# Substitutions in a minibinder against a Rhodopseudomonas serine/threonine protein kinase

The binder covered a patch of strands, flanked by a helix, on a serine/threonine protein kinase from Rhodopseudomonas sp. This surface mixed tyrosines and small nonpolar side chains with several basic groups. All structures and binding outcomes here are computational predictions, and none came from an assay.

Target sequence, possibly a single domain: MLAAGQARAQAIWTDWRGSKFGTRIEYPSDLFAIQPEPDAQDGRTFAAADGAQIAAYGVFNDVVDFESAIAATTEGDAYSQVTYRRRHSGWAVVSGIRPIDGRPSVFYERYFLDPRKDVYHVVVMTYPTEAKATYDPIVRRIAGSLDSSRYTR

Starting 91-residue minibinder: NNSKDGYSMTEEEKREFIKLIDELIELAKERGNKELIEKLEEGKKLVEKNEFSKLEDLFEELYLKHFKEDKELLEVAQKVFELMNEVAERN

The predicted pose of the binder on its target:
Amino acid sequence: MLAAGQARAQAIWTDWRGSKFGTRIEYPSDLFAIQPEPDAQDGRTFAAADGAQIAAYGVFNDVVDFESAIAATTEGDAYSQVTYRRRHSGWAVVSGIRPIDGRPSVFYERYFLDPRKDVYHVVVMTYPTEAKATYDPIVRRIAGSLDSSRYTR
Amino acid sequence: NNSKDGYSMTEEEKREFIKLIDELIELAKERGNKELIEKLEEGKKLVEKNEFSKLEDLFEELYLKHFKEDKELLEVAQKVFELMNEVAERN
Repeated sequence: MLAAGQARAQAIWTDWRGSKFGTRIEYPSDLFAIQPEPDAQDGRTFAAADGAQIAAYGVFNDVVDFESAIAATTEGDAYSQVTYRRRHSGWAVVSGIRPIDGRPSVFYERYFLDPRKDVYHVVVMTYPTEAKATYDPIVRRIAGSLDSSRYTR
Repeated sequence: NNSKDGYSMTEEEKREFIKLIDELIELAKERGNKELIEKLEEGKKLVEKNEFSKLEDLFEELYLKHFKEDKELLEVAQKVFELMNEVAERN
């Protein structure tokens, strides 16, 4: 029997830090397995058995700058319904529903502008709406942990 | 990383927040959703106390729990989110 996500998600919260851009998140490592590092080494993907995913990565704030990236997310696409947007000067959130592998899924994206403004960091979480009891309670903690480890010395 | 920085609502913004939250309370009553009613009443108190960051946190919780899959609630809630974005951009 699966309890509400609060009780299950507390098992182990693990810190991950990307070496290229210093992107940092916390995630529940008993639910999500870290995936192989991509060749570009710009971030990492974490996958759960039920299809939920986290992707955390950094981007140079030059060709597609932070403001342009946020503006692009407002347009959506034919399959994504953006239903939640928060906007501050140094971070933003976009969330809504889109189909993933034929299943309606929540997407929740957070953008964080590095203090030096040379990089921005992104965490993208998706999970099937069927699994919302597990992930709704923890999505904000994962997204809220998005930070830059380059300035924590 | 939610920055807590002294964001402040104007009196006009507070009145508009209260109006929108009252609309949400009416929809919650139609649904018999006592938990949502209680949380929305808490939201009105946060507006009155000028607790913008706490209001934002509360409404994200309500979005995930209640609004994202209820079309009528979401329609009103999106007006709340737009007003929050205006407050944040002004500060």

The binder met the target mainly through helices 3 and 4 and the loop between them. Each variant was built on, and compared with, the working design, meaning the best so far.

## E to K at position 60, F to I at position 81

Binder E60 hydrogen-bonded to target Y84 and Y108 and formed a salt bridge with R140, while binder F81 rested against Y84. Predicted affinity fell sharply. No reliable binding arrangement emerged. Lysine probably faced repulsion from target R140, although the isoleucine may also have contributed.

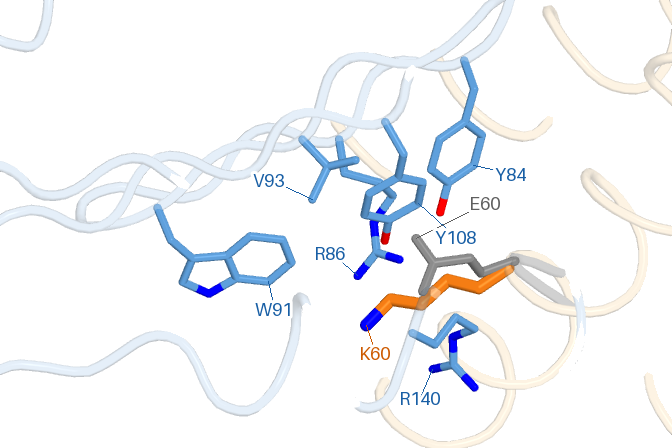
E to K at position 60, overlaid on the earlier pose near target Y84, Y108 and R140, with the old side chain gray, the new one orange and target residues blue. These views use one predicted model apiece and draw its polar contacts as dashes; a bond that most other predictions lack is treated as absent in the text.

## H to Y at position 66, M to Q at position 84

Neither H66 nor M84 of the binder made lasting contact with the target. In the modelled complex, this pair enhanced affinity, and the variant became the working design. The new residues also stayed off the target, but binder D57 and E60 gained salt bridges to target R86. Any effect was presumably indirect, and neither substitution could be credited alone.

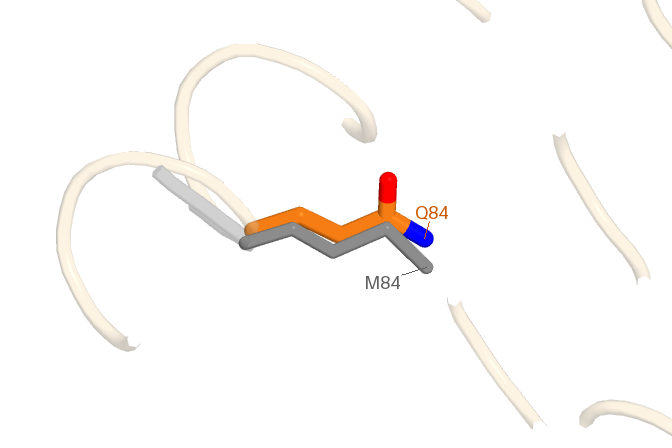
M to Q at binder position 84, with no target residue near enough to draw.

## E to Q at position 56, Y to N at position 63

Binder E56 formed a salt bridge with target R86 and a hydrogen bond with H88. Binder Y63 lay across target T83, Y84 and S95, hydrogen-bonding to T83 and the G96 backbone. Against the working design, the variant lost heavily on predicted affinity. Q56 made hydrogen bonds but no salt bridge, and N63 no longer reached target S95 or G96. Lost charge and reduced surface coverage were both plausible causes.

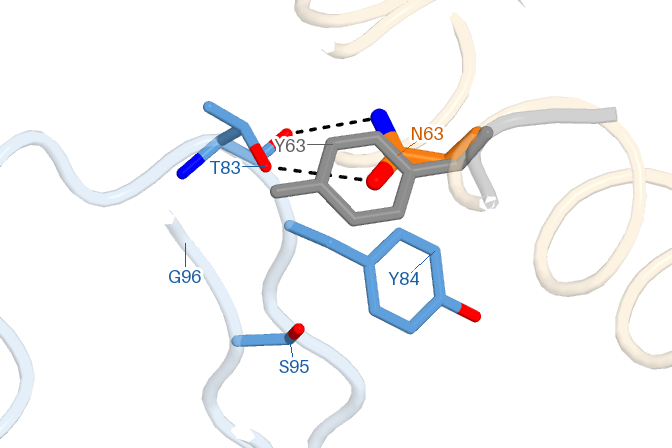
Y to N at position 63, with target T83, Y84, S95 and G96.

## E to K at position 56, A to I at position 88

Binder E56 paired with target R86, and both it and binder A88 touched target H88. Computed affinity dropped steeply, and the binder could not be placed with confidence. Lysine likely repelled the arginine, and isoleucine may have crowded the histidine.

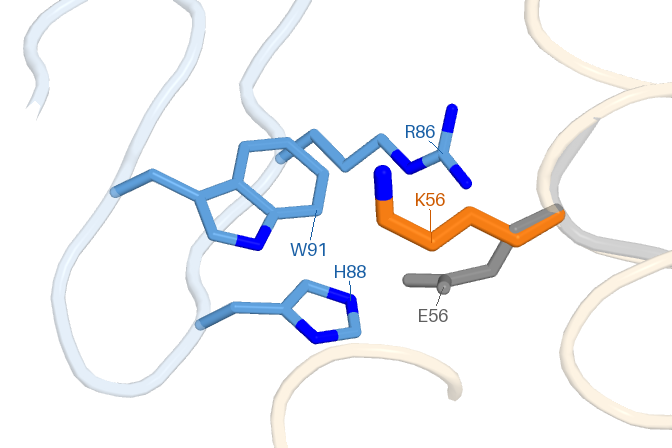
E to K at position 56, overlaid on the earlier pose near target R86 and H88.

## E to V at position 60, K to E at position 65

Binder E60 bridged target R86 and R140 and hydrogen-bonded to Y84 and Y108, whereas binder K65 only grazed K132 and D136. The pair was predicted to reduce affinity greatly. V60 still touched target Y84 and R140 but made no polar bonds, and E65 had no stable contact. Removal of the carboxylate at position 60 was the likelier cause.

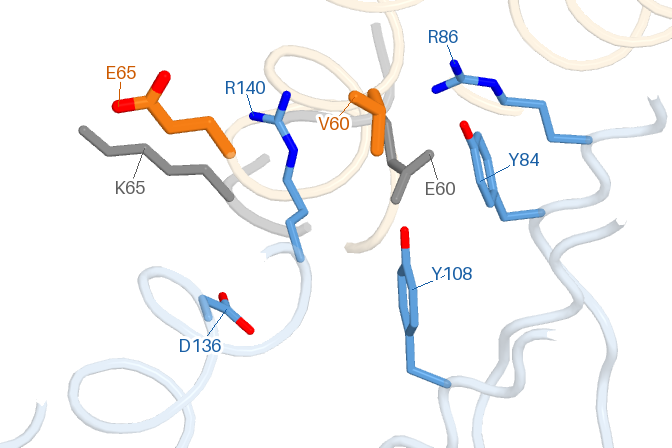
E to V at position 60 and K to E at position 65, with target Y84, R86, Y108, D136 and R140.

## Y to I at position 63, E to P at position 69

Binder Y63 covered the target strands around T83 and S95, and binder E69 formed a salt bridge with target K132. The variant fell far behind the working design in predicted affinity and had no dependable pose. Isoleucine lacks tyrosine's reach and hydroxyl, and proline may have distorted the loop.

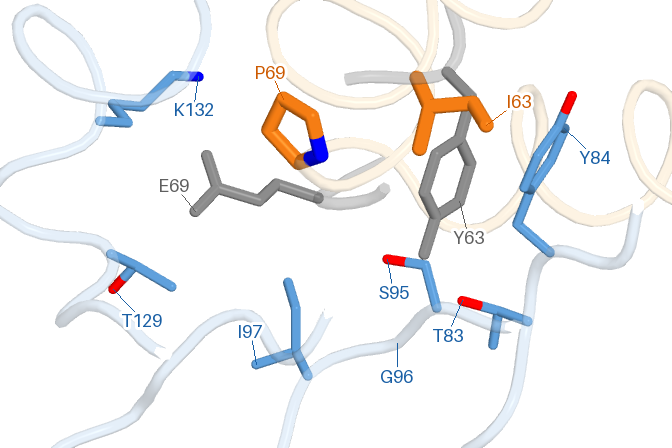
Y to I at position 63 and E to P at position 69, overlaid on the earlier pose near target T83, Y84, S95 and K132.

## E to D at position 60, L to I at position 74

Binder E60 linked the target's two tyrosines and two arginines, and binder L74 leaned on target T83. Predicted affinity stayed about level, so the working design was retained. D60 kept its bonds to target Y84, Y108 and R140, though not R86, and I74 still met T83. Binder D57 lost both its salt bridges. The shorter acid apparently preserved enough of the polar network.

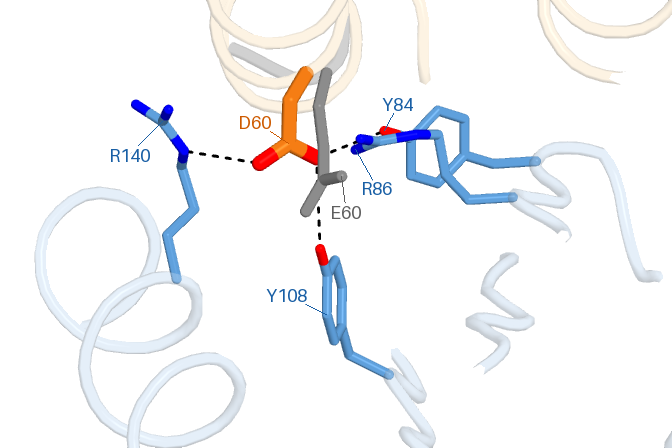
E to D at position 60, with target Y84, R86, Y108 and R140.

## E to P at position 56, L to D at position 74

Binder E56 engaged target R86 and H88, while binder L74 contacted T83. These substitutions strongly reduced modelled affinity, leaving no trustworthy complex. Proline removed the charge and may have disturbed helix 3, while aspartate put a charge at a nonpolar contact.

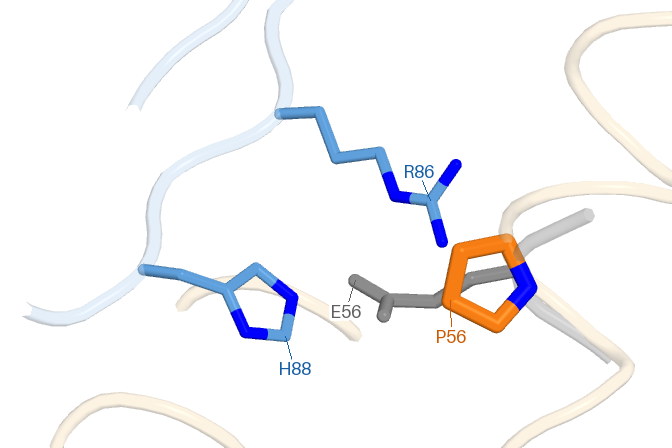
E to P at position 56, overlaid on the earlier pose near target R86 and H88.

## Y to L at position 63, F to L at position 81

The binder's Y63 and F81 rings both lay against target Y84. The variant lost to the working design by a wide margin in predicted affinity, and its placement was uncertain. Two leucines probably could not reproduce the flat aromatic surfaces or the tyrosine's hydrogen bonds.

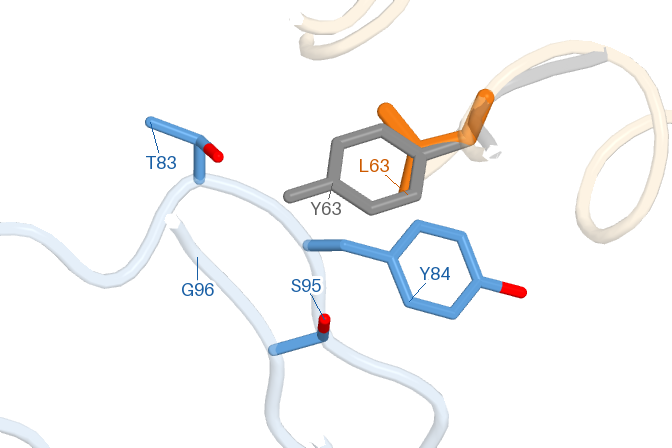
Y to L at position 63, overlaid on the earlier pose near target T83, Y84, S95 and G96.

## E to M at position 60, L to F at position 64

Binder E60 bonded to target Y84, R86, Y108 and R140, and binder L64 sat against V139 and R140. Expected affinity went far down, with no credible binding mode. Methionine could not supply the salt bridges, and phenylalanine may have been too bulky.

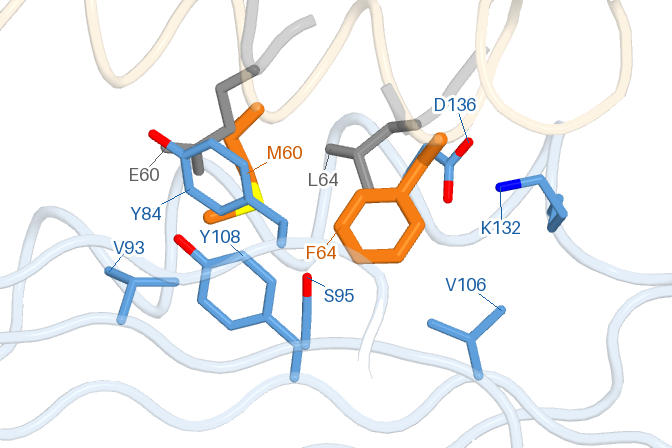
E to M at position 60 and L to F at position 64, with target Y84, Y108, K132 and D136.

## E to N at position 56, F to A at position 81

Binder E56 held target R86 and H88, and binder F81 covered part of target Y84. In the prediction, this combination severely weakened binding and gave no well-defined pose. It removed a charge pair and an aromatic contact together, and either loss could have mattered.

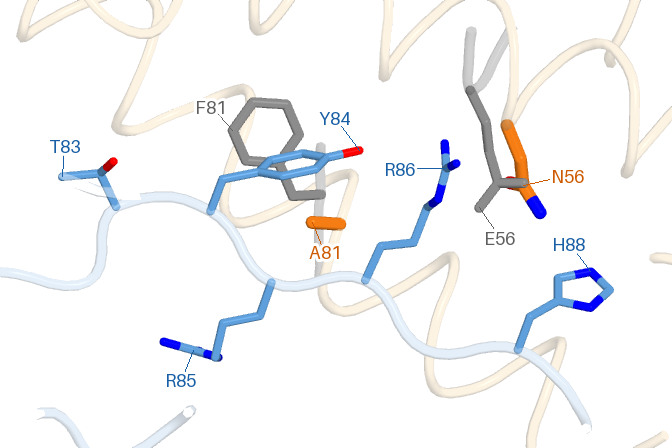
E to N at position 56 and F to A at position 81, with target Y84, R86 and H88.

## E to D at position 56, L to N at position 74

Binder E56 reached both R86 and H88 of the target, and binder L74 touched T83. The working design beat this variant on predicted affinity. D56 kept the salt bridge but lost target H88, and binder Y7 lost its hydrogen bond to that histidine. N74 added a hydrogen bond to the target T83 backbone. Aspartate was perhaps too short to serve both partners.

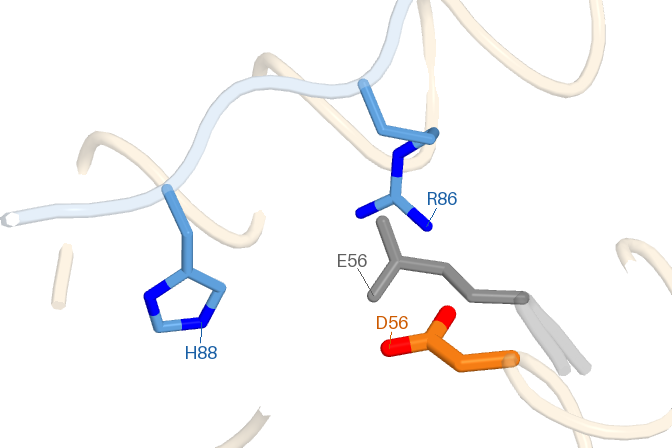
E to D at position 56, with target R86 and H88.

## Y to S at position 7, F to L at position 81

Binder Y7 lay against and hydrogen-bonded to target H88, and binder F81 contacted Y84. Predicted affinity declined. S7 made no lasting contact, whereas L81 still touched target Y84, suggesting that the missing tyrosine mattered. Because a pose survived with L81 here, the earlier double-leucine result may have owed more to position 63.

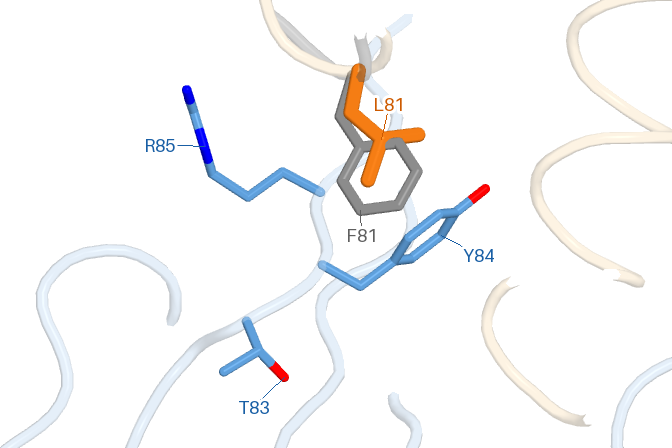
F to L at position 81, with target T83, Y84 and R85.

## D to E at position 57, E to Q at position 69

Binder D57 formed salt bridges with target R86 and R140, and binder E69 with K132. In the computed complex, the pair reduced affinity greatly. E57 only brushed target R140, and Q69 scarcely met K132. Binder E60 also lost its bonds to target Y84 and R86, so the longer acid may have unsettled its neighbors despite keeping the charge.

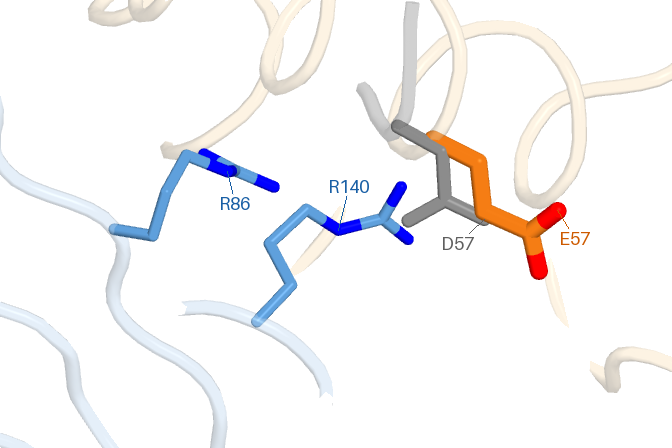
D to E at position 57, with target R86 and R140.

## E to Y at position 60, E to Y at position 69

Binder E60 paired with target R86 and R140, and binder E69 with K132. The variant trailed the working design badly in predicted affinity, and no convincing complex formed. Both charges were gone, and a large ring probably fitted poorly at position 60.

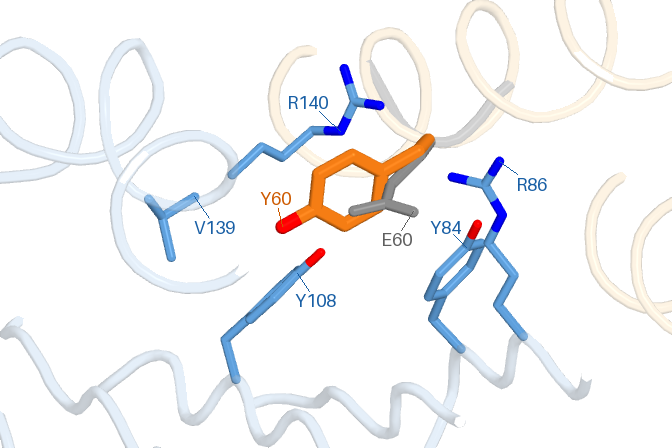
E to Y at position 60, overlaid on the earlier pose near target Y84, R86, Y108 and R140.

## K to I at position 68, L to I at position 74

Binder K68 lay on target I97 and V106 and paired with D136, but sat near the like-charged K132. Binder L74 touched target T83. Predicted affinity rose, and the variant became the working design. I68 nestled against target G96, I97 and V106, while I74 kept the T83 contact. Nonpolar packing and relief of repulsion plausibly outweighed the salt bridges lost at binder positions 68 and 69. Isoleucine at 74 had also appeared in a neutral variant, which pointed toward position 68 without isolating it.

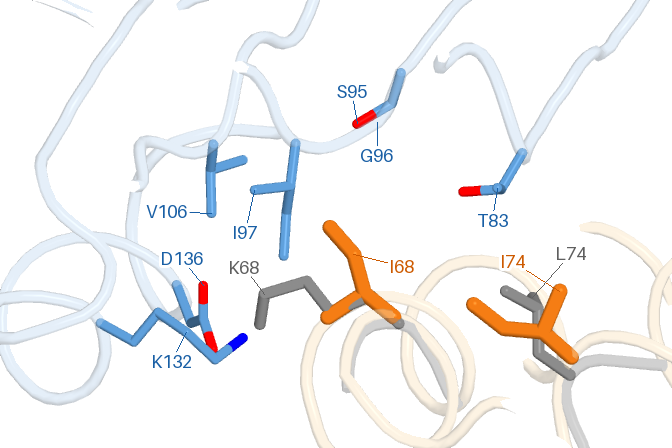
K to I at position 68 and L to I at position 74, with target T83, G96, I97, V106 and K132.

## The final design and what the target favored

The best design carried H to Y at position 66, K to I at position 68, L to I at position 74 and M to Q at position 84. Its interface was modelled confidently, and it was predicted to bind far better than the starting design.

Final sequence: NNSKDGYSMTEEEKREFIKLIDELIELAKERGNKELIEKLEEGKKLVEKNEFSKLEDLFEELYLKYFIEDKELIEVAQKVFELQNEVAERN

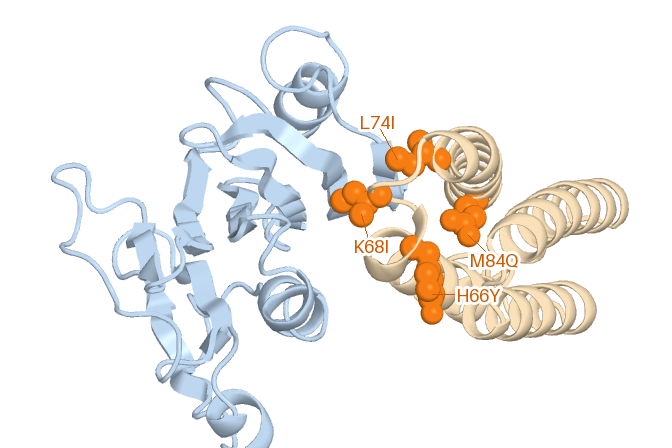
The final complex, with the target pale blue, the binder pale orange and side chains differing from the start as orange spheres.

Because substitutions came in pairs, preferences at single positions remained inferences. The predictions favored an acidic face on binder helix 3: glutamate at 56 for target R86 and H88, aspartate at 57 for R86, and glutamate or possibly aspartate at 60 for Y84, Y108 and R140. They also favored tyrosine at 63 across target T83 to G96, tyrosine at 7 against H88, and phenylalanine at 81 against Y84. Isoleucine suited position 68, over target I97 and V106, and leucine or isoleucine suited 74, beside T83.

The predictions disfavored neutral or positive side chains at binder positions 56 and 60, smaller replacements for the two interface tyrosines, and changes of acid length at 56 or 57. Variants with added bulk at 64 or 88, proline at 56 or 69, or a polar residue at 74 also fared poorly, though their partner substitutions could have been responsible.